# Reading a tryptophan-centred site: a nanobody against a YdeI/OmpD-associated family protein

An exposed tryptophan, on a strand of the target, is the landmark of this site. The target is a YdeI/OmpD-associated family protein from a Woesearchaeota archaeon, and the binder is a nanobody. Nothing here is measured: the structures are modelled, and each outcome rests on a computed judgement of the interface, not an assay.

Target sequence: MVTKDEAKRYLCDAAPEQCFWINNGPILKNIEELANALPGMAEDTFRHHVNNEKNDFSSWVRDVIGDQKLANELASSKNRDSALKKIRNRLNSLKKKAG

Starting nanobody, the first parent sequence: EVQLVESGGGLVQTGGSLRLSCTASGSISGFLEMGWYRQVPGTQYELVAGINSDGSLTYEDSVKGRFTISRDNAKNTLYLQMNSLKPEDTGMYYCAGVLIGSYTPSWGQGTQVTVSS

The two are predicted to dock like this:
Amino acid sequence: MVTKDEAKRYLCDAAPEQCFWINNGPILKNIEELANALPGMAEDTFRHHVNNEKNDFSSWVRDVIGDQKLANELASSKNRDSALKKIRNRLNSLKKKAG
Amino acid sequence: EVQLVESGGGLVQTGGSLRLSCTASGSISGFLEMGWYRQVPGTQYELVAGINSDGSLTYEDSVKGRFTISRDNAKNTLYLQMNSLKPEDTGMYYCAGVLIGSYTPSWGQGTQVTVSS
Repeated sequence: MVTKDEAKRYLCDAAPEQCFWINNGPILKNIEELANALPGMAEDTFRHHVNNEKNDFSSWVRDVIGDQKLANELASSKNRDSALKKIRNRLNSLKKKAG
Repeated sequence: EVQLVESGGGLVQTGGSLRLSCTASGSISGFLEMGWYRQVPGTQYELVAGINSDGSLTYEDSVKGRFTISRDNAKNTLYLQMNSLKPEDTGMYYCAGVLIGSYTPSWGQGTQVTVSS
């Protein structure tokens, strides 16, 4: 169960040197921006970050944002729509907890 | 661990020119994408000019036609040629890029550009 302080932390902006640079795309500062970027993301761009070798979104959420639960859920997501649904559900939960 | 080092900043009058340089401790060709960013104290970083991984160029609207980004792999250097400088261009200019296989940037320390009236 996530605490209020953890929820606030997971929603915060990353430091500039830890922001996610989408290949040929925008720079993401937080998980809400990731959710906003996914609907318009080209499949080639998604596959650059999520493929049989890696899931960069999962890694970033784990290592930079610090949300282990979301990172694990993203690691099992192999397409854009699945990833987006999981991120949106998590955002709603985190925002409710943070107040 | 790759370090980026900017140079070429300074004080210049309105209408003047500067050329910023950014060198990498490793090969600059190892960067998938690179760009120049600027910050005025108390503001967020803004992209000035970038070279995307597909080679295409991006410029902020306010610098289009005045600034030119280029990369010279033989000299291991990213450049920003800044012409027709305005006081609004004043700020700390940073080189940043993403290494092949990464998704977070390496940032330089910045070089100050000050444009006087």

The landmark is target Trp21. In the starting model, binder Tyr37, Ala96, Val98 and Pro105 all lie against it. Beside it, binder Tyr103 reaches target Phe20, Asp56, Ser59 and Trp60. At the other edge, binder Glu33, Ser53 and Asp54 form hydrogen bonds around target Asn23 and Asn24. Binder Tyr45, Thr104 and Trp107 meet the loop from Pro16 to Gln18.

## 1. Leucine 32, serine 53 and aspartate 54

Problem. The variant carries three mutations: leucine 32 to phenylalanine in CDR1, and serine 53 to threonine and aspartate 54 to phenylalanine in CDR2. Does it improve on the parent sequence?

Solution. It is predicted to diminish binding greatly, so the parent stays. In the parent, Leu32 only grazes target Asn23 and His48, Ser53 hydrogen-bonds to Asn23 and Asn24, and Asp54 holds Asn24 through its backbone. The variant's modelled placement is unreliable, so no new contacts can be read. Putting a large, oily ring in place of Asp54 may suit this polar edge poorly.

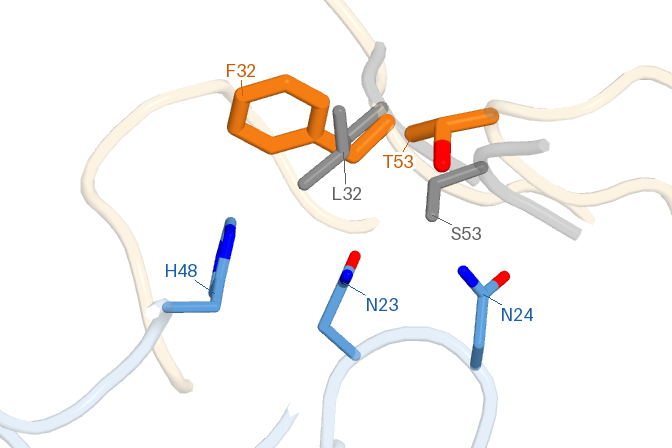
Serine 53 to threonine and leucine 32 to phenylalanine, laid onto the earlier design's pose, with old side chains gray, new ones orange and target Asn23, Asn24 and His48 blue. Throughout, dashed lines are the polar contacts of just the one model drawn; the text follows the consensus of the predictions, so the two can differ.

## 2. Serine 53, aspartate 54 and glycine 97

Problem. Serine 53 becomes isoleucine and aspartate 54 glutamate, both in CDR2, while glycine 97 in CDR3 becomes proline. How does the variant compare?

Solution. Predicted affinity falls sharply, and the parent is kept. Ser53 and Asp54 bond to the target's asparagines in the parent, while Gly97 makes only slight contact with Trp21. The variant yields no trustworthy pose. One likely cost is that isoleucine's side chain cannot hydrogen-bond as serine's does.

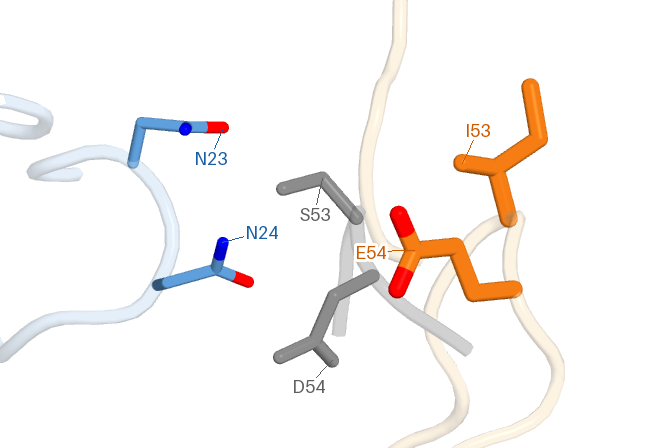
Serine 53 to isoleucine and aspartate 54 to glutamate, laid onto the earlier design's pose, near target Asn23 and Asn24.

## 3. Serine 53 and tyrosine 103

Problem. Serine 53 changes to threonine in CDR2, and tyrosine 103 to leucine in CDR3. What happens to predicted binding?

Solution. The variant ranks far lower, leaving the parent in place. Parent Tyr103 covers target Phe20, Asp56, Ser59 and Trp60, and hydrogen-bonds to the backbones of Trp21 and Trp60. None of this can be traced in the variant, whose pose is uncertain. Losing the aromatic ring beside Phe20 and Trp60 probably hurts, though the threonine may contribute.

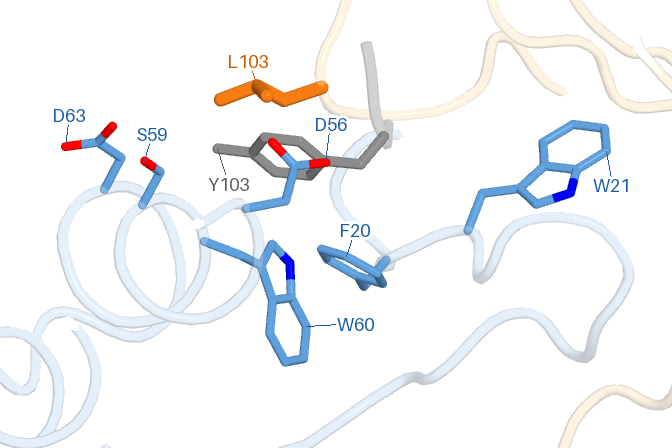
Tyrosine 103 to leucine, with target Phe20, Trp21, Asp56, Ser59, Trp60 and Asp63.

## 4. Leucine 32 and proline 105

Problem. Leucine 32 in CDR1 becomes methionine, and proline 105 in CDR3 becomes leucine. Is the exchange favorable?

Solution. It is computed to be strongly unfavorable, and the parent is retained. Pro105 rests on target Glu17 and Trp21, whereas Leu32 has only marginal contact with Asn23 and His48. The model cannot place the variant with confidence. Both replacements are nonpolar, like the originals, so the contacts leave the size of the drop unexplained.

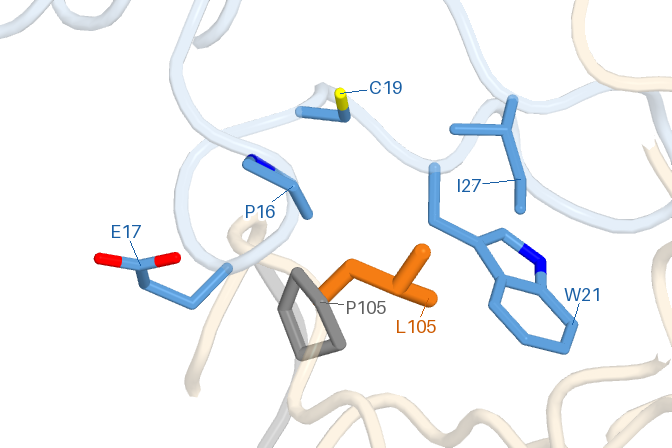
Proline 105 to leucine, with target Pro16, Glu17, Cys19, Trp21 and Ile27.

## 5. Leucine 32 and glutamate 33

Problem. Two CDR1 neighbors change: leucine 32 to glutamine and glutamate 33 to tyrosine. Does the variant beat its parent?

Solution. No: it is predicted to weaken binding greatly, and the parent carries on. Glu33 hydrogen-bonds to the backbone of target Asn24 in the parent, a link no longer seen because the variant has no dependable pose. Tyrosine is much bulkier than glutamate and may fit badly here, but the pair is not separated.

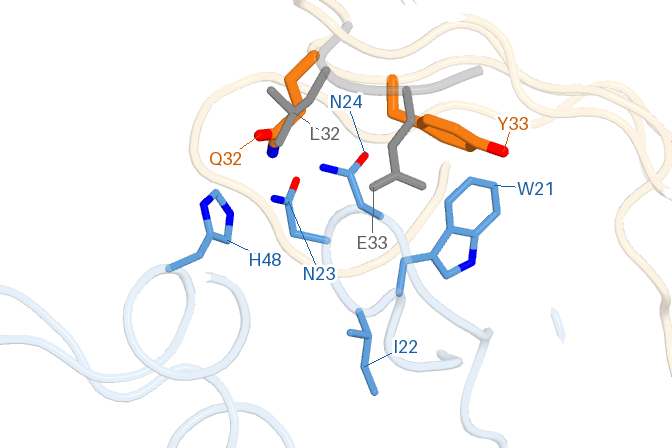
Glutamate 33 to tyrosine and leucine 32 to glutamine, with target Trp21, Ile22, Asn23, Asn24 and His48.

## 6. Leucine 32 and glutamate 33 again

Problem. The same positions now take smaller or neutral polar groups: leucine 32 to serine and glutamate 33 to glutamine. What is the result?

Solution. The variant is predicted to boost binding and becomes the new parent sequence. Ser32 has no lasting target contact. Gln33 gives up Glu33's bond to the Asn24 backbone and lies against Trp21 instead, while Ser53 loses its side-chain bond to Asn24 but keeps the one to Asn23. Neutral glutamine may sit more easily than charged glutamate against the aromatic Trp21.

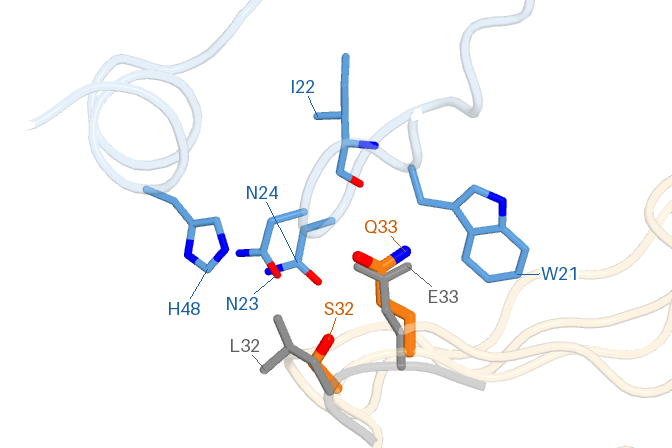
Glutamate 33 to glutamine and leucine 32 to serine, with target Trp21, Ile22, Asn23, Asn24 and His48.

## 7. Serine 53 and aspartate 54

Problem. In CDR2 of the new parent, serine 53 becomes threonine and aspartate 54 valine. Does predicted affinity rise or fall?

Solution. It falls by a large margin, so the parent is unchanged. This time the contacts can be read. Thr53 bonds to target Asn24 but no longer to Asn23, and Val54 loses both Asp54's backbone hydrogen bond and most of its contact with Asn24. Binder Asn52 moves against Asn24, apparently without making up the loss. Fewer polar links to the asparagines plausibly explain part of the drop.

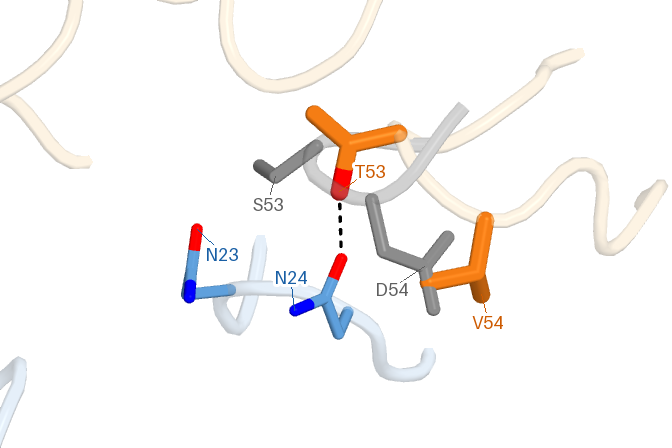
Serine 53 to threonine and aspartate 54 to valine, with target Asn23 and Asn24.

## 8. Glutamine 33 and serine 53

Problem. Both glutamine 33 in CDR1 and serine 53 in CDR2 become tyrosine. How does the variant rank?

Solution. Far lower than the parent, which is kept. The parent's Gln33 contact with target Trp21 and Ser53 bonds to Asn23 and Asn24 cannot be followed, because the model finds no convincing pose. Two bulky rings replacing modest polar side chains may crowd this edge.

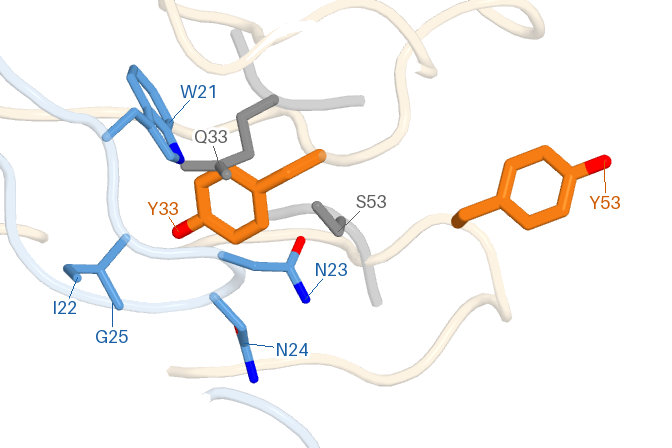
Glutamine 33 to tyrosine and serine 53 to tyrosine, with target Trp21, Ile22, Asn23, Asn24 and Gly25.

## 9. Aspartate 54, valine 98 and tyrosine 103

Problem. Three conservative mutations come together: aspartate 54 to glutamate in CDR2, and valine 98 to isoleucine and tyrosine 103 to phenylalanine in CDR3. Are they tolerated?

Solution. Together they are computed to be highly unfavorable, and the parent stands. Asp54 holds Asn24, Val98 touches Trp21, and Tyr103 covers the Phe20 and Trp60 region; the variant's own arrangement is unresolved. Each replacement resembles its original, so the contacts do not show which one matters.

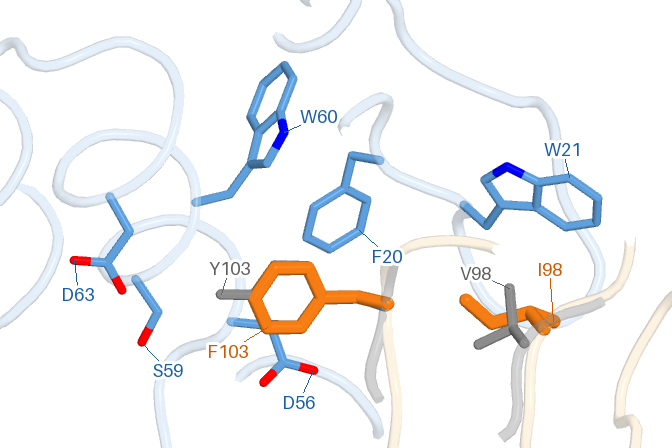
Tyrosine 103 to phenylalanine and valine 98 to isoleucine, with target Phe20, Trp21, Asp56, Ser59, Trp60 and Asp63.

## 10. Asparagine 52 and proline 105

Problem. Asparagine 52 in CDR2 becomes aspartate, and proline 105 in CDR3 becomes alanine. Is this a gain?

Solution. Yes, the variant is predicted to strengthen binding, and it replaces the parent. Asn52 hardly meets target Asn24, but Asp52 lies against it and hydrogen-bonds to the backbones of Asn24 and Gly25. Ala105 keeps Trp21 but drops Glu17, and binder Trp107 loses a bond to the Pro16 backbone. The new polar links at position 52 probably outweigh these losses.

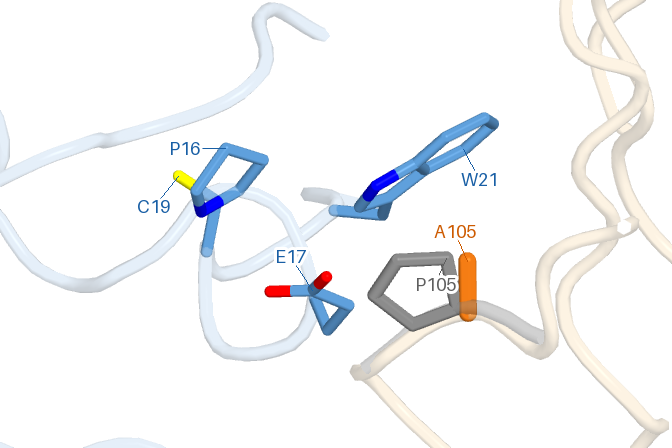
Proline 105 to alanine, with target Pro16, Glu17, Cys19 and Trp21.

## 11. Aspartate 52, serine 53 and valine 98

Problem. Aspartate 52 returns to asparagine, serine 53 becomes arginine, and valine 98 in CDR3 becomes isoleucine. What follows?

Solution. Predicted affinity drops steeply, and the parent remains. Asp52 and Ser53 supply hydrogen bonds along target Asn23 to Gly25, and Val98 touches Trp21, but no reliable variant pose exists for comparison. Arginine is far larger than serine and positively charged, which may disturb the polar edge.

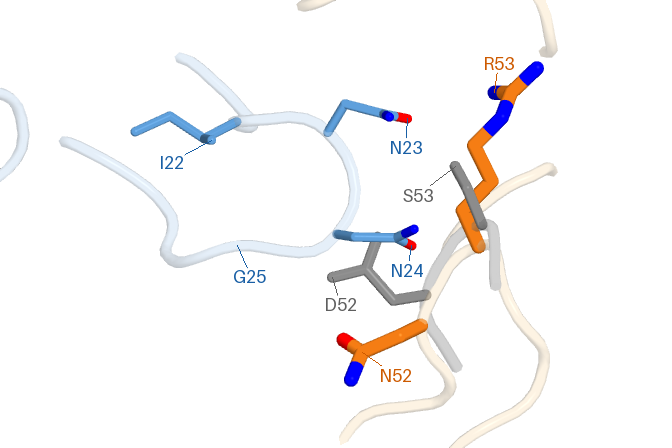
Aspartate 52 to asparagine and serine 53 to arginine, with target Ile22, Asn23, Asn24 and Gly25.

## 12. Aspartate 52 and alanine 105

Problem. Aspartate 52 becomes asparagine once more, now with alanine 105 to glycine in CDR3. Better or worse?

Solution. Worse, though not drastically: the variant ranks lower and the parent is kept. Asn52 loses the bonds to the Asn24 and Gly25 backbones, Asp54 lets go of Asn24, and Gly105 makes only faint contact with Trp21. New bonds from Gln33 and Ser53 to Asn24, and from Trp107 to Pro16, seem not to compensate. Less polar anchoring and less side-chain surface could both contribute.

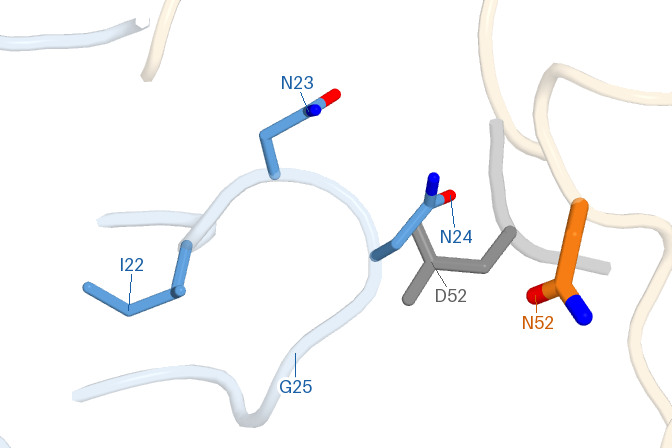
Aspartate 52 to asparagine, with target Ile22, Asn23, Asn24 and Gly25.

## 13. Glutamine 33, glycine 35 and serine 53

Problem. In CDR1, glutamine 33 becomes arginine and glycine 35 leucine; in CDR2, serine 53 becomes threonine. Does the variant hold up?

Solution. It is predicted to diminish binding severely, so the parent continues. Parent Gln33 lies on target Trp21 and hydrogen-bonds to the Ile22 backbone, while Gly35 has no stable target contact. The variant's pose is too uncertain to compare. A larger, charged side chain at position 33 may be unwelcome beside Trp21.

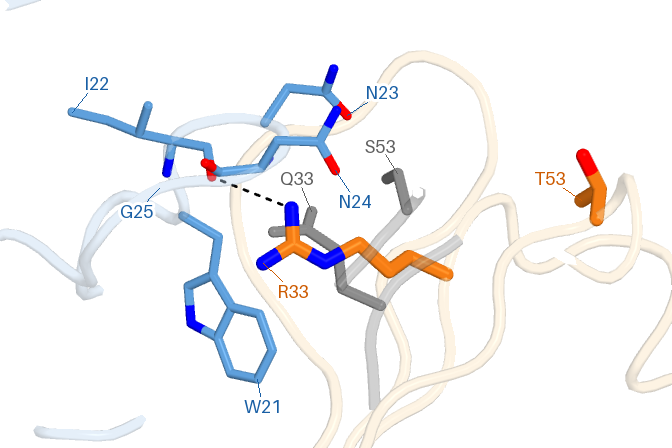
Glutamine 33 to arginine and serine 53 to threonine, with target Trp21, Ile22, Asn23, Asn24 and Gly25.

## 14. Methionine 34, aspartate 52 and aspartate 54

Problem. Methionine 34 in CDR1 becomes arginine, while in CDR2 aspartate 52 becomes isoleucine and aspartate 54 serine. What does the model predict?

Solution. Much weaker binding; the parent is retained. Ile52 still lies against target Asn24 but makes none of Asp52's hydrogen bonds, and Ser54 keeps only a trace of Asp54's hold on Asn24. Arg34 loses a minor touch on Trp21. An oily side chain cannot replace aspartate's polar links, a likely part of the cost.

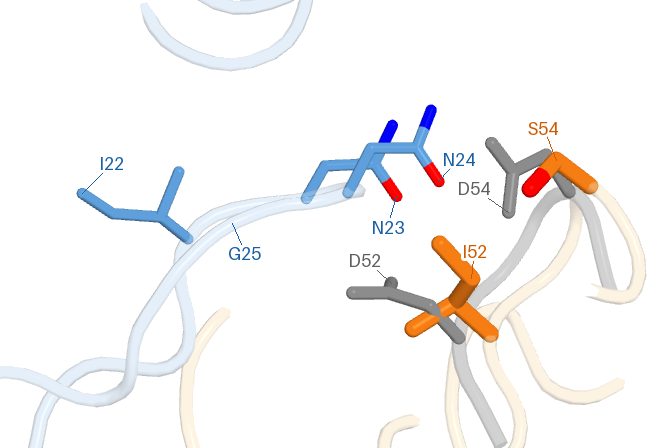
Aspartate 52 to isoleucine and aspartate 54 to serine, with target Ile22, Asn23, Asn24 and Gly25.

## 15. Alanine 96, tyrosine 103 and alanine 105

Problem. Three CDR3 mutations arrive together: alanine 96 to threonine, tyrosine 103 to phenylalanine and alanine 105 to proline. Do they help?

Solution. As a set they are computed to be favorable, and the variant becomes the parent. Thr96 keeps contact with target Trp21. Phe103 still covers Phe20, Asp56, Ser59 and Trp60 and keeps its backbone bond with Trp21, losing only the side-chain bond to the Trp60 backbone. Pro105 regains Glu17 beside Trp21. The aromatic ring at 103 seems to matter more than its hydroxyl, though the gain cannot be assigned to one mutation.

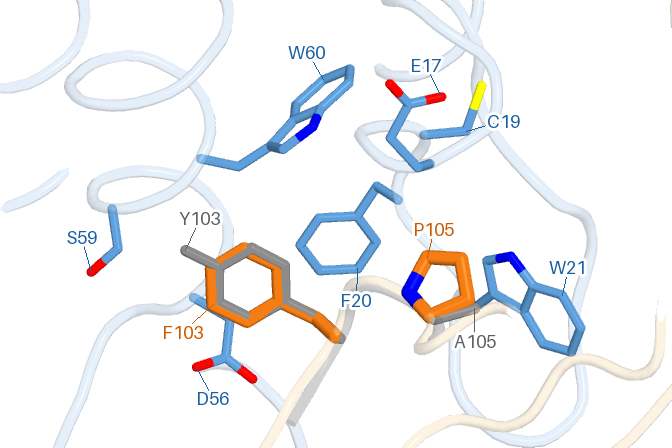
Tyrosine 103 to phenylalanine and alanine 105 to proline, with target Glu17, Cys19, Phe20, Trp21, Asp56, Ser59 and Trp60.

## 16. Phenylalanine 103 and threonine 104

Problem. Phenylalanine 103 becomes lysine and its CDR3 neighbor threonine 104 becomes alanine. Does the parent survive the comparison?

Solution. It does, since the variant is predicted to weaken binding greatly. Phe103 covers the target's Phe20 and Trp60 region and Thr104 touches Gln18; neither contact can be confirmed in a variant without a credible pose. Replacing an aromatic ring with a charged, flexible chain probably forfeits the nonpolar contact.

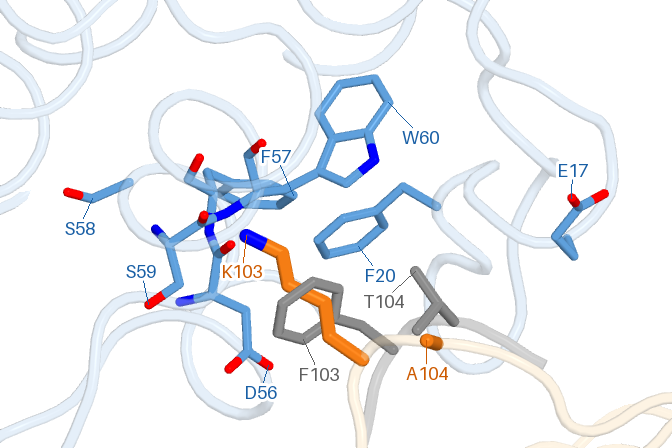
Phenylalanine 103 to lysine and threonine 104 to alanine, laid onto the earlier design's pose, with target Glu17, Phe20, Asp56, Phe57, Ser58, Ser59 and Trp60.

## What this target wants from a binder

The parent left standing is the overall best, and it ranks far above the starting nanobody in the predictions.

Final sequence: EVQLVESGGGLVQTGGSLRLSCTASGSISGFSQMGWYRQVPGTQYELVAGIDSDGSLTYEDSVKGRFTISRDNAKNTLYLQMNSLKPEDTGMYYCTGVLIGSFTPSWGQGTQVTVSS

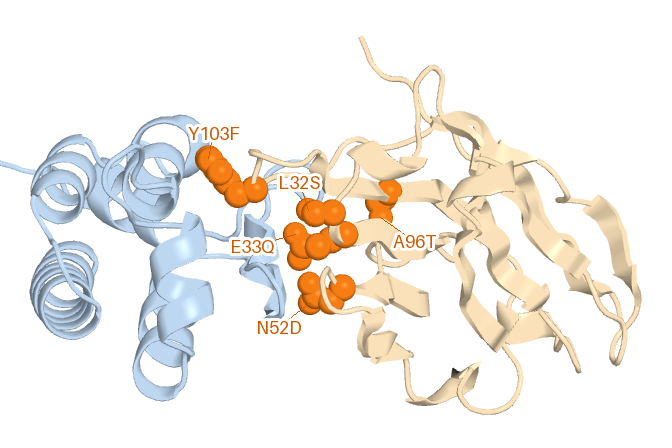
The whole final complex, with the target pale blue, the binder pale orange and the side chains that differ from the start as orange spheres.

The predictions favor a binder that covers target Trp21 and ties down the neighboring asparagines. Around Trp21, they favor neutral glutamine at binder position 33, with Tyr37, Thr96, Val98 and Pro105 alongside. Tyrosine or arginine at 33 appears only in losing variants, always with other mutations. Position 105 tolerates alanine or proline in improved variants, while leucine and glycine occur in weaker ones.

Position 103 calls for an aromatic side chain against Phe20 and Trp60. Phenylalanine appears in one improved variant and one much weaker one, so its partners matter; leucine and lysine appear only in losses.

Along Asn23 to Gly25, the favored pattern is polar: aspartate at 52, serine at 53 and aspartate at 54. Every variant that alters 53 or 54 ranks far lower, even with threonine or glutamate, but none tests either position alone. Bulky or oily replacements there are best avoided, as is removing Asp52, with the same caution about combined mutations.